# Editing a minibinder against a Mobiluncus RelE/ParE toxin

A lone tryptophan marked the binding site on the target, a type II toxin-antitoxin system RelE/ParE family toxin from Mobiluncus. The 69-residue starting binder covered it with helices 2 and 3, while helix 1 lay along an acidic surface.

Target sequence: MFIAPLAERQIDAIYAYLASALLVPETAIEIVDAIEEGILSLEVMPNQGALRKTGAYAGQYRQMFAGRFVIMYWVDDAARTVMVVAVKHTLQDF

Starting binder: RRLSRRERIYELAYGGASPKIQLVMRLMEQLMERMLEEARAAGAAASESEVEDRIIDKYFELYNRIIHQ

Computed backbone of the complex, before any changes:
Amino acid sequence: MFIAPLAERQIDAIYAYLASALLVPETAIEIVDAIEEGILSLEVMPNQGALRKTGAYAGQYRQMFAGRFVIMYWVDDAARTVMVVAVKHTLQDF
Amino acid sequence: RRLSRRERIYELAYGGASPKIQLVMRLMEQLMERMLEEARAAGAAASESEVEDRIIDKYFELYNRIIHQ
């Protein structure tokens, strides 16, 4: 499995925002831990996320939730790998 | 610390990455940096979320071109 640079940047930004801007570092750790455990679970259960039905590459991306965050990824069956491409929150209100 | 969990992900994910995957990962970083810089220079005509969505679509094109060409 691999994590694209955008997804890494987004995870780091989530931690930095919660820990530094909102001054809740223990909560930030818990939230990022839940995101990363969700990502690790894709090694065992890569098809758990729902297929996207819309957009330019509908049927290629999957998404799963880790709390208020969505993990976007695709599964490459031929190469037998998972590519995590983004981590976004579903709501702006933290 | 959060780095140790991130390190676990990297050990499981990147151990023995092929030269093509290593190239894709480098190009993905370069593409992301270029597109974010261009959006900043354009004075935020598009939202950061819209730019990120375009990056994701470009990632899929880049990956398939190199891995599945």

All structures and binding outcomes here were computed, and none was measured.

## Trial 1: p.Leu12Met/p.Leu36Met/p.His68Pro

Binder Leu12 and Leu36 rested against target Leu40 and Arg9, respectively, and binder His68 hydrogen-bonded to target Asp76. The variant was predicted to bind about as strongly as the starting design, which remained the running best. Only binder Met36 kept its partner, suggesting that the other two contacts were dispensable.

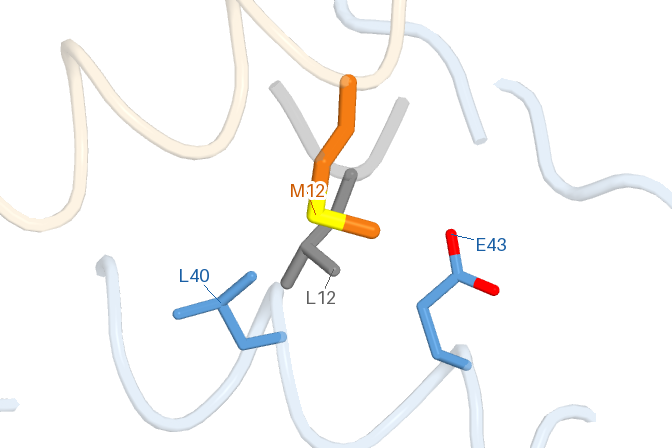
The p.Leu12Met edit, with the old side chain gray, the new one orange, and target Leu40 and Glu43 blue. Only one of the repeated predictions is pictured each time, with dashes for its possible hydrogen bonds; the text follows the consensus of the predictions, so the two can differ.

## Trial 2: p.Arg5Tyr/p.Ile21Thr/p.Glu29Ala

Binder Arg5 lay against target Asp33 and Glu36, while helix 2's Ile21 and Glu29 met target Phe2 and Pro5. Once these edits were made, the modelled interaction was undermined. Binder Tyr5 shifted toward target Ile11 and Tyr15, and the smaller replacements kept their partners. Lost positive charge or reduced packing may have contributed.

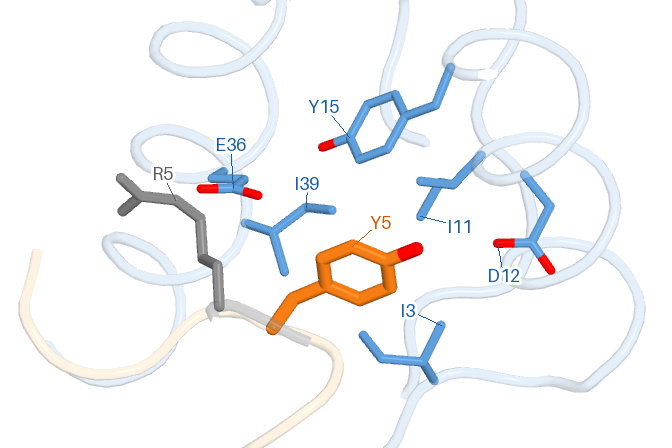
The p.Arg5Tyr edit near target Ile11, Tyr15 and Glu36, with the old binder overlaid on the new pose.

## Trial 3: p.Ala17Glu/p.Glu29Asn/p.Glu48Tyr

Binder Ala17 and Glu29 touched target Phe2 and Pro5, and binder Glu48 formed a salt bridge with target Arg9. With these edits in the sequence, predicted affinity was essentially unchanged. Of the three, only binder Asn29 held its contact, so the bridge seemed to contribute little.

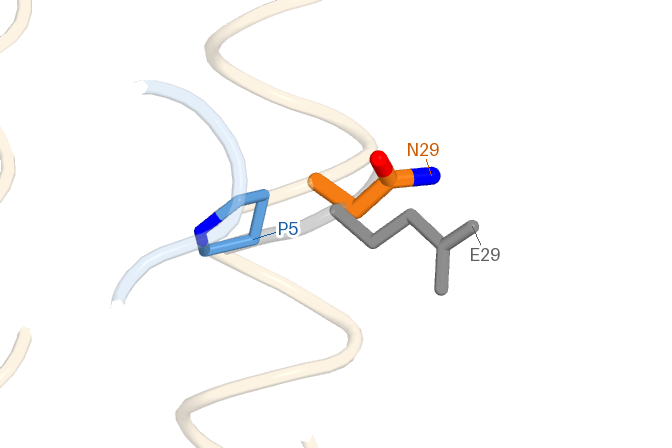
The p.Glu29Asn edit beside target Pro5.

## Trial 4: p.Ile9Lys/p.Ala13Ser/p.Ile55Val

Binder Ile9 nestled among target Ile3, Glu36 and Leu40, binder Ala13 grazed target Met1 and Phe2, and binder Ile55 met target Leu6. In the prediction, the variant seemed to bind about as strongly as the running best. Binder Lys9 found no stable partner, while positions 13 and 55 kept theirs. New packing between binder Arg6 and target Glu36 may have compensated.

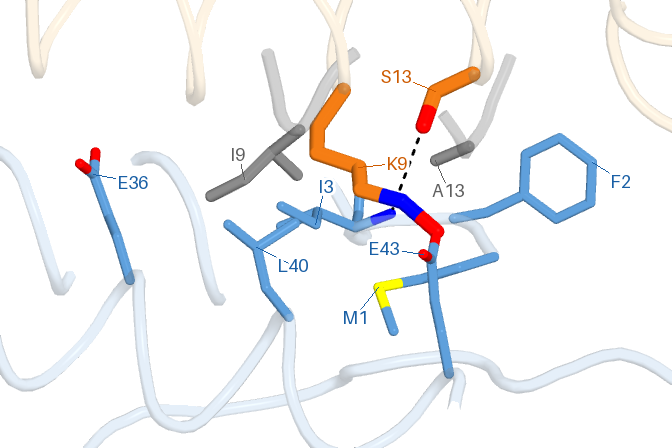
The p.Ile9Lys/p.Ala13Ser edits with target Phe2, Ile3, Glu36 and Leu40.

## Trial 5: p.Tyr14Leu/p.Asp57Trp/p.Phe60Asn

Binder Tyr14 brushed target Glu8. On helix 3, binder Asp57 hydrogen-bonded to target Tyr61, and binder Phe60 contacted target Tyr57, Gln60, Tyr61 and Trp74. After editing, the computed interaction was preserved. Binder Leu14 disengaged and Asn60 retained only target Trp74, losses perhaps offset by binder Trp57 settling against target Ala56 and Tyr57.

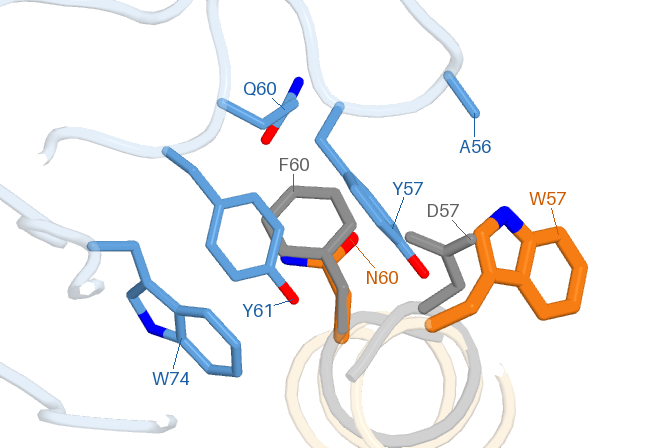
The p.Asp57Trp/p.Phe60Asn edits with target Ala56, Tyr57, Tyr61 and Trp74.

## Trial 6: p.Arg5Lys/p.Glu52Arg/p.Phe60Tyr

Binder Arg5 faced the acidic surface and Phe60 the aromatic cluster, while binder Glu52 touched target Leu6 and hydrogen-bonded to target Gln10. With these substitutions, expected affinity stayed level. Binder Lys5 remained among acids, and binder Tyr60 hydrogen-bonded to target Gln60. That gain possibly balanced the lost bond to target Gln10 and lost bridges to target Arg9 and Lys88.

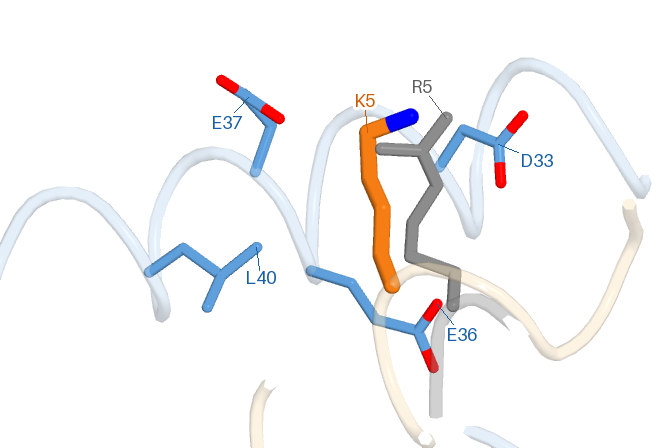
The p.Arg5Lys edit near target Asp33, Glu36, Glu37 and Leu40.

## Trial 7: p.Tyr10Phe/p.Asp53Glu/p.Asp57Ser

Binder Tyr10, Asp53 and Asp57 made polar links to target Glu8, Lys88 and Tyr61, respectively. The variant appeared to match the running best in predicted binding. All three links disappeared, although binder Glu53 gained a backbone hydrogen bond with target Tyr57. Such links may add little where water competes for them.

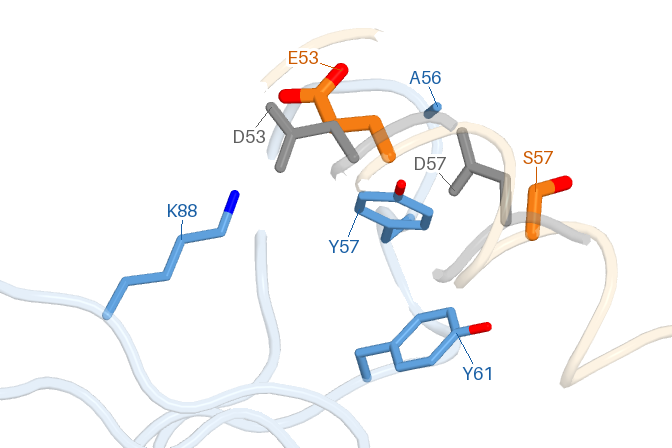
The p.Asp53Glu/p.Asp57Ser edits with target Tyr57, Tyr61 and Lys88.

## Trial 8: p.Glu52Lys/p.Tyr63Phe

Binder Glu52 hydrogen-bonded to target Gln10, and binder Tyr63 to target Asp76 while covering target Trp74 and Met83. Once both were replaced, the predicted interaction weakened. Packing survived, but both hydrogen bonds and the bridge to target Arg9 vanished. Since trial 6 had tolerated a positive residue at 52, the missing hydroxyl was a plausible, unproven cause.

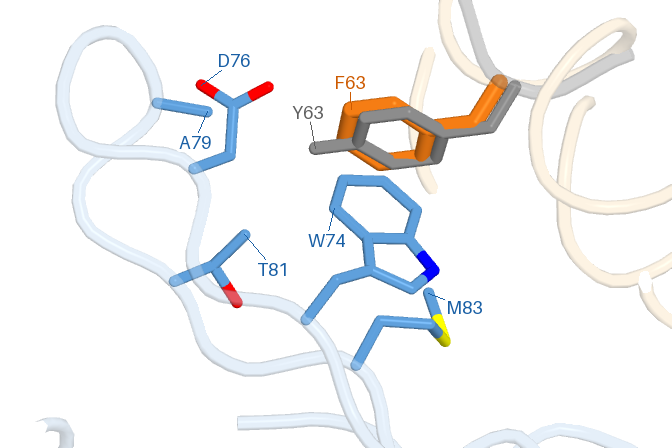
The p.Tyr63Phe edit beside target Trp74, Asp76 and Met83.

## Trial 9: p.Arg5Gln/p.Tyr10Trp/p.Tyr59Val

Binder Arg5 and Tyr10 touched target acids, and binder Tyr59 lay against target Ala4, Leu6, Trp74 and Val85. With the edits in place, computed affinity was about the same. Binder Gln5 and Val59 made only glancing contact. Binder Trp10 perhaps compensated by reaching target Ile3 while still hydrogen-bonding to target Glu8.

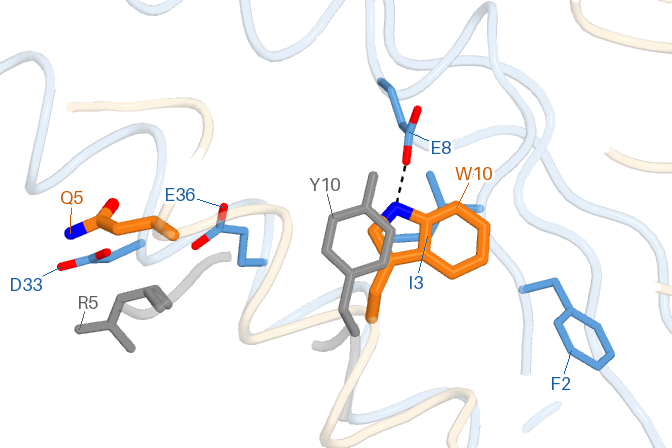
The p.Arg5Gln/p.Tyr10Trp edits near target Ile3, Glu8, Asp33 and Glu36, with the old binder overlaid on the new pose.

## Trial 10: p.Leu12Arg/p.Glu52Asp

Binder Leu12 leaned on target Leu40, and binder Glu52 met target Leu6 and Gln10. The variant was predicted to bind more strongly and became the running best. Binder Arg12 formed a salt bridge with target Glu43. The shorter binder Asp52 kept both partners and took over the bridge to target Lys88 from binder Asp53. Better charge pairing probably helped, though neither edit was tested alone.

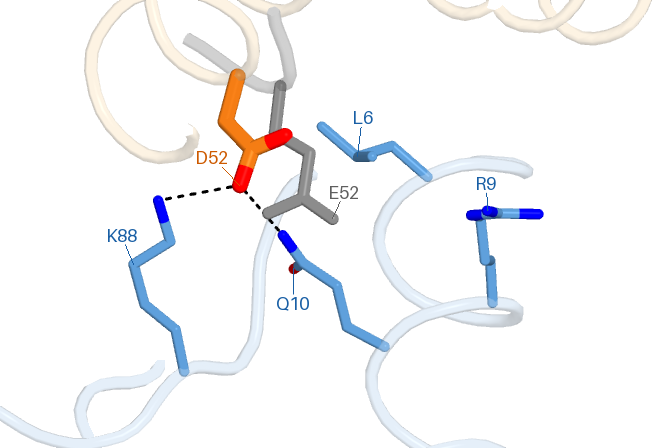
The p.Glu52Asp edit with target Leu6, Gln10 and Lys88.

## Trial 11: p.Met32Arg/p.Phe60Arg/p.Tyr63Trp

Binder Met32, on helix 2, covered target Pro5 and Leu6, while binder Phe60 and Tyr63 shared target Trp74. Once these edits were made, the modelled interaction was undermined. Binder Arg60 hydrogen-bonded to the backbone of target Gln60, and binder Trp63 kept the bond to target Asp76. Binder Arg32, however, approached target Arg9, suggesting charge repulsion.

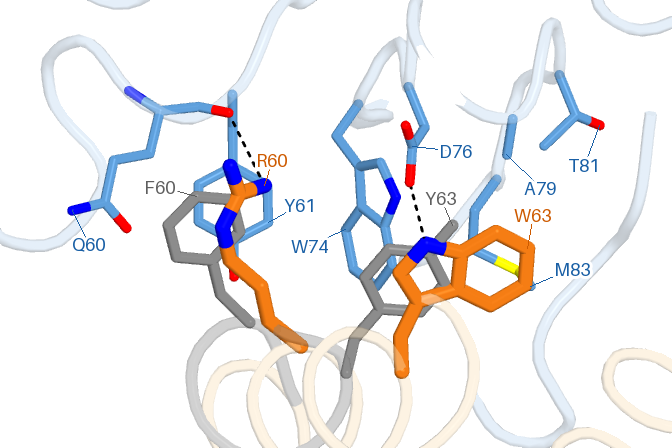
The p.Phe60Arg/p.Tyr63Trp edits with target Gln60, Trp74 and Asp76.

## Trial 12: p.Arg5Pro/p.Met28Gly/p.Phe60Arg

Binder Arg5 now bridged target Asp33 and Glu37, binder Met28 touched target Pro5 and Trp74, and binder Phe60 occupied the aromatic cluster. With these edits in the sequence, predicted affinity was higher, and all three were carried forward.

Binder Pro5 lay against the acids without bridging them, Gly28 nearly lost contact, and Arg60 again bonded to the backbone of target Gln60. Proline often suits a helix's first turn, and arginine can lie along aromatic rings while donating hydrogen bonds. Either could have helped.

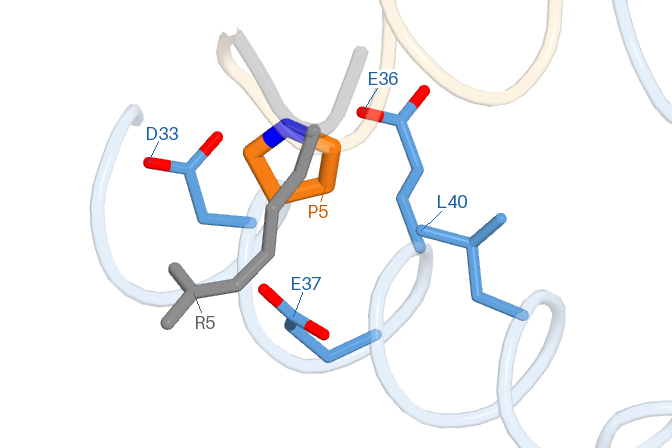
The p.Arg5Pro edit near target Asp33, Glu36 and Glu37.

## Trial 13: p.Arg6Glu/p.Arg60Lys

Binder Arg6 bridged target Asp12 and Glu36, and binder Arg60 held the backbone of target Gln60. In the model, the variant seemed to bind less strongly than the running best. Binder Glu6 lost both bridges and placed negative charge beside target Asp12. Binder Lys60 still hydrogen-bonded to target Gln60, making the charge reversal the likelier cause.

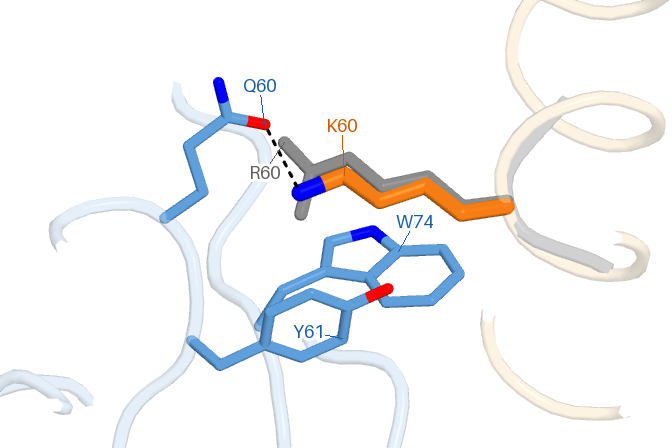
The p.Arg60Lys edit beside target Gln60, Tyr61 and Trp74.

## Trial 14: p.Ile56Phe/p.Asp57Asn/p.Ile67Leu

Binder Ile56 sat among target Leu6, Tyr61 and Val85, binder Asp57 now lacked a stable partner, and binder Ile67 skimmed target Asp76 and Ala79. After editing, the computed interaction weakened. Binder Phe56 added target Ala86, binder Asn57 hydrogen-bonded to target Tyr61, and binder Leu67 disengaged. The bulkier ring may have displaced helix 3, since binder Tyr59 lost target Trp74.

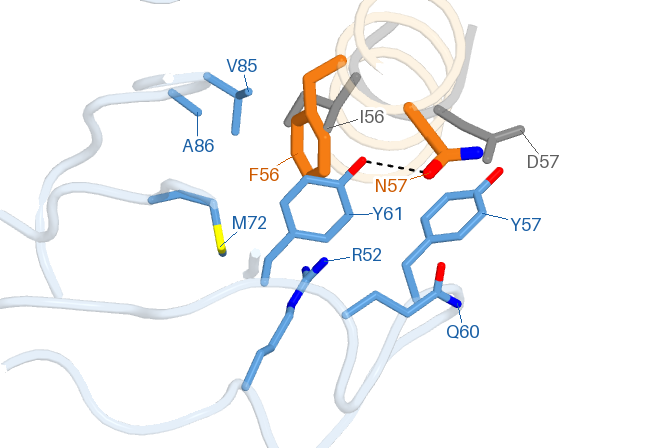
The p.Ile56Phe/p.Asp57Asn edits with target Tyr57, Tyr61, Val85 and Ala86.

## Trial 15: p.Glu29Ile/p.Tyr59Phe

Binder Glu29 touched target Pro5, and binder Tyr59 contacted target Ala4, Pro5, Trp74 and Met83. With both edits present, expected affinity was essentially unchanged. Both replacements kept those partners, suggesting that position 59 did not need its hydroxyl.

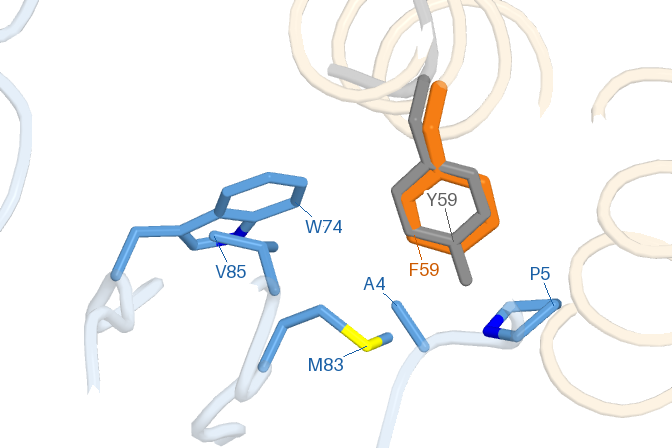
The p.Tyr59Phe edit among target Ala4, Pro5, Trp74 and Met83.

## Trial 16: p.Ile21Gln/p.Asp57Gln/p.Tyr59Phe

Binder Ile21 rested on target Phe2, binder Asp57 was unpartnered, and binder Tyr59 adjoined target Trp74. The variant was predicted to bind more strongly and became the running best. Binder Gln21 and Phe59 kept their partners, and binder Gln57 merely brushed target Ala56. Elsewhere, binder Met25 reached target Phe2 and binder Arg6 bridged target Glu8, but each contact had appeared before without benefit. The contacts left this gain unexplained.

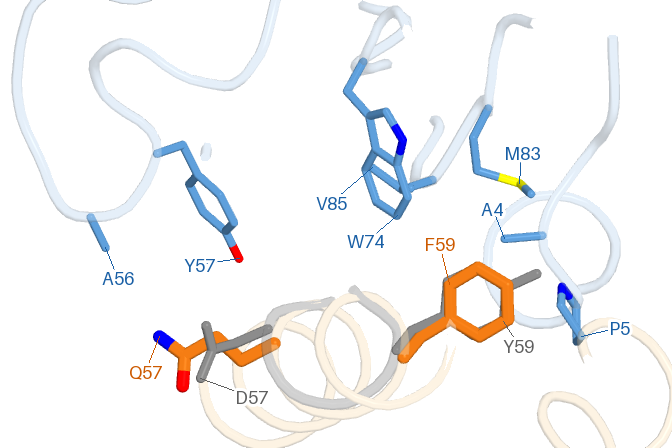
The p.Asp57Gln/p.Tyr59Phe edits with target Pro5, Ala56, Trp74 and Met83.

## Trial 17: p.Arg8Gln/p.Met32Arg

Binder Arg8 bridged target Glu37, and binder Met32 covered target Pro5, Leu6 and Arg9. Once these edits were made, the predicted interaction was undermined. Binder Gln8 lost the bridge, and binder Arg32 again sat beside target Arg9. Repulsion would fit trial 11 too, although the lost bridge could also have mattered.

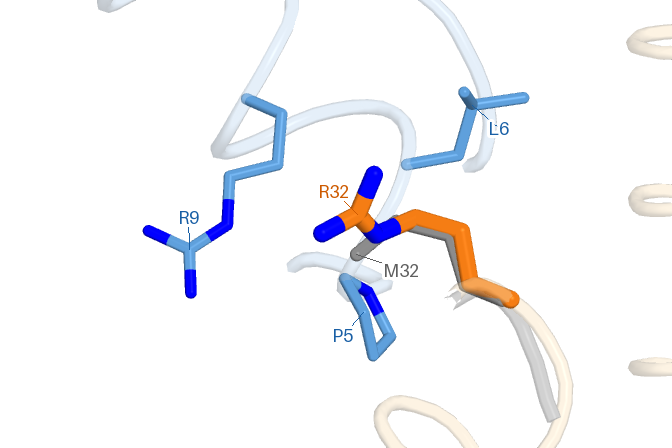
The p.Met32Arg edit beside target Pro5, Leu6 and Arg9.

## The final design and the target's preferences

The best design came from trial 16 and carried p.Arg5Pro/p.Leu12Arg/p.Ile21Gln/p.Met28Gly/p.Glu52Asp/p.Asp57Gln/p.Tyr59Phe/p.Phe60Arg. It was predicted to bind far better than the start, with a confidently modelled interface.

Final binder: RRLSPRERIYERAYGGASPKQQLVMRLGEQLMERMLEEARAAGAAASESEVDDRIIQKFRELYNRIIHQ

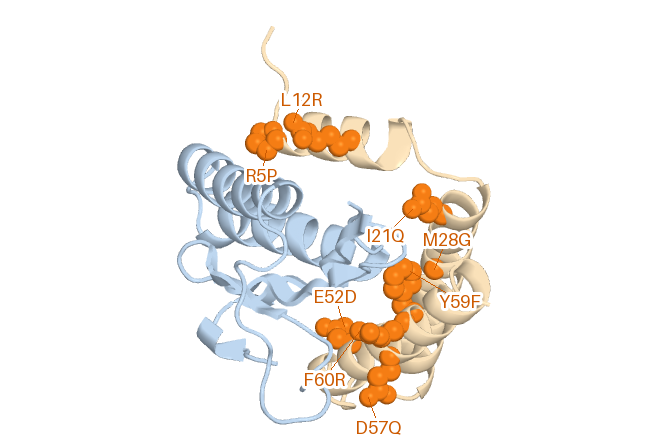
The final complex, with the target pale blue, the binder pale orange and side chains differing from the start as orange spheres.

On binder helix 1, the predictions favored positive charge: Arg6 facing target Glu8, Asp12 and Glu36, and Arg8 facing target Glu37. Binder position 5 accepted proline. Binder Arg12 arrived with an improvement, but its bridge was absent from the final interface.

Around target Pro5 and Leu6, they favored nonpolar, nonaromatic side chains at binder positions 32 and 56, with a short acid at 52 reaching target Gln10. Around target Trp74, the preferred binder combination was Phe59, Arg60 and Tyr63, the last hydrogen-bonding to target Asp76, although positions 59 and 60 tolerated alternatives.

Because edits always came in groups, individual preferences remained inferences. The predictions argued against an acid at binder position 6, arginine at 32, a bulky ring at 56 and removal of the hydrogen-bond donor at 63.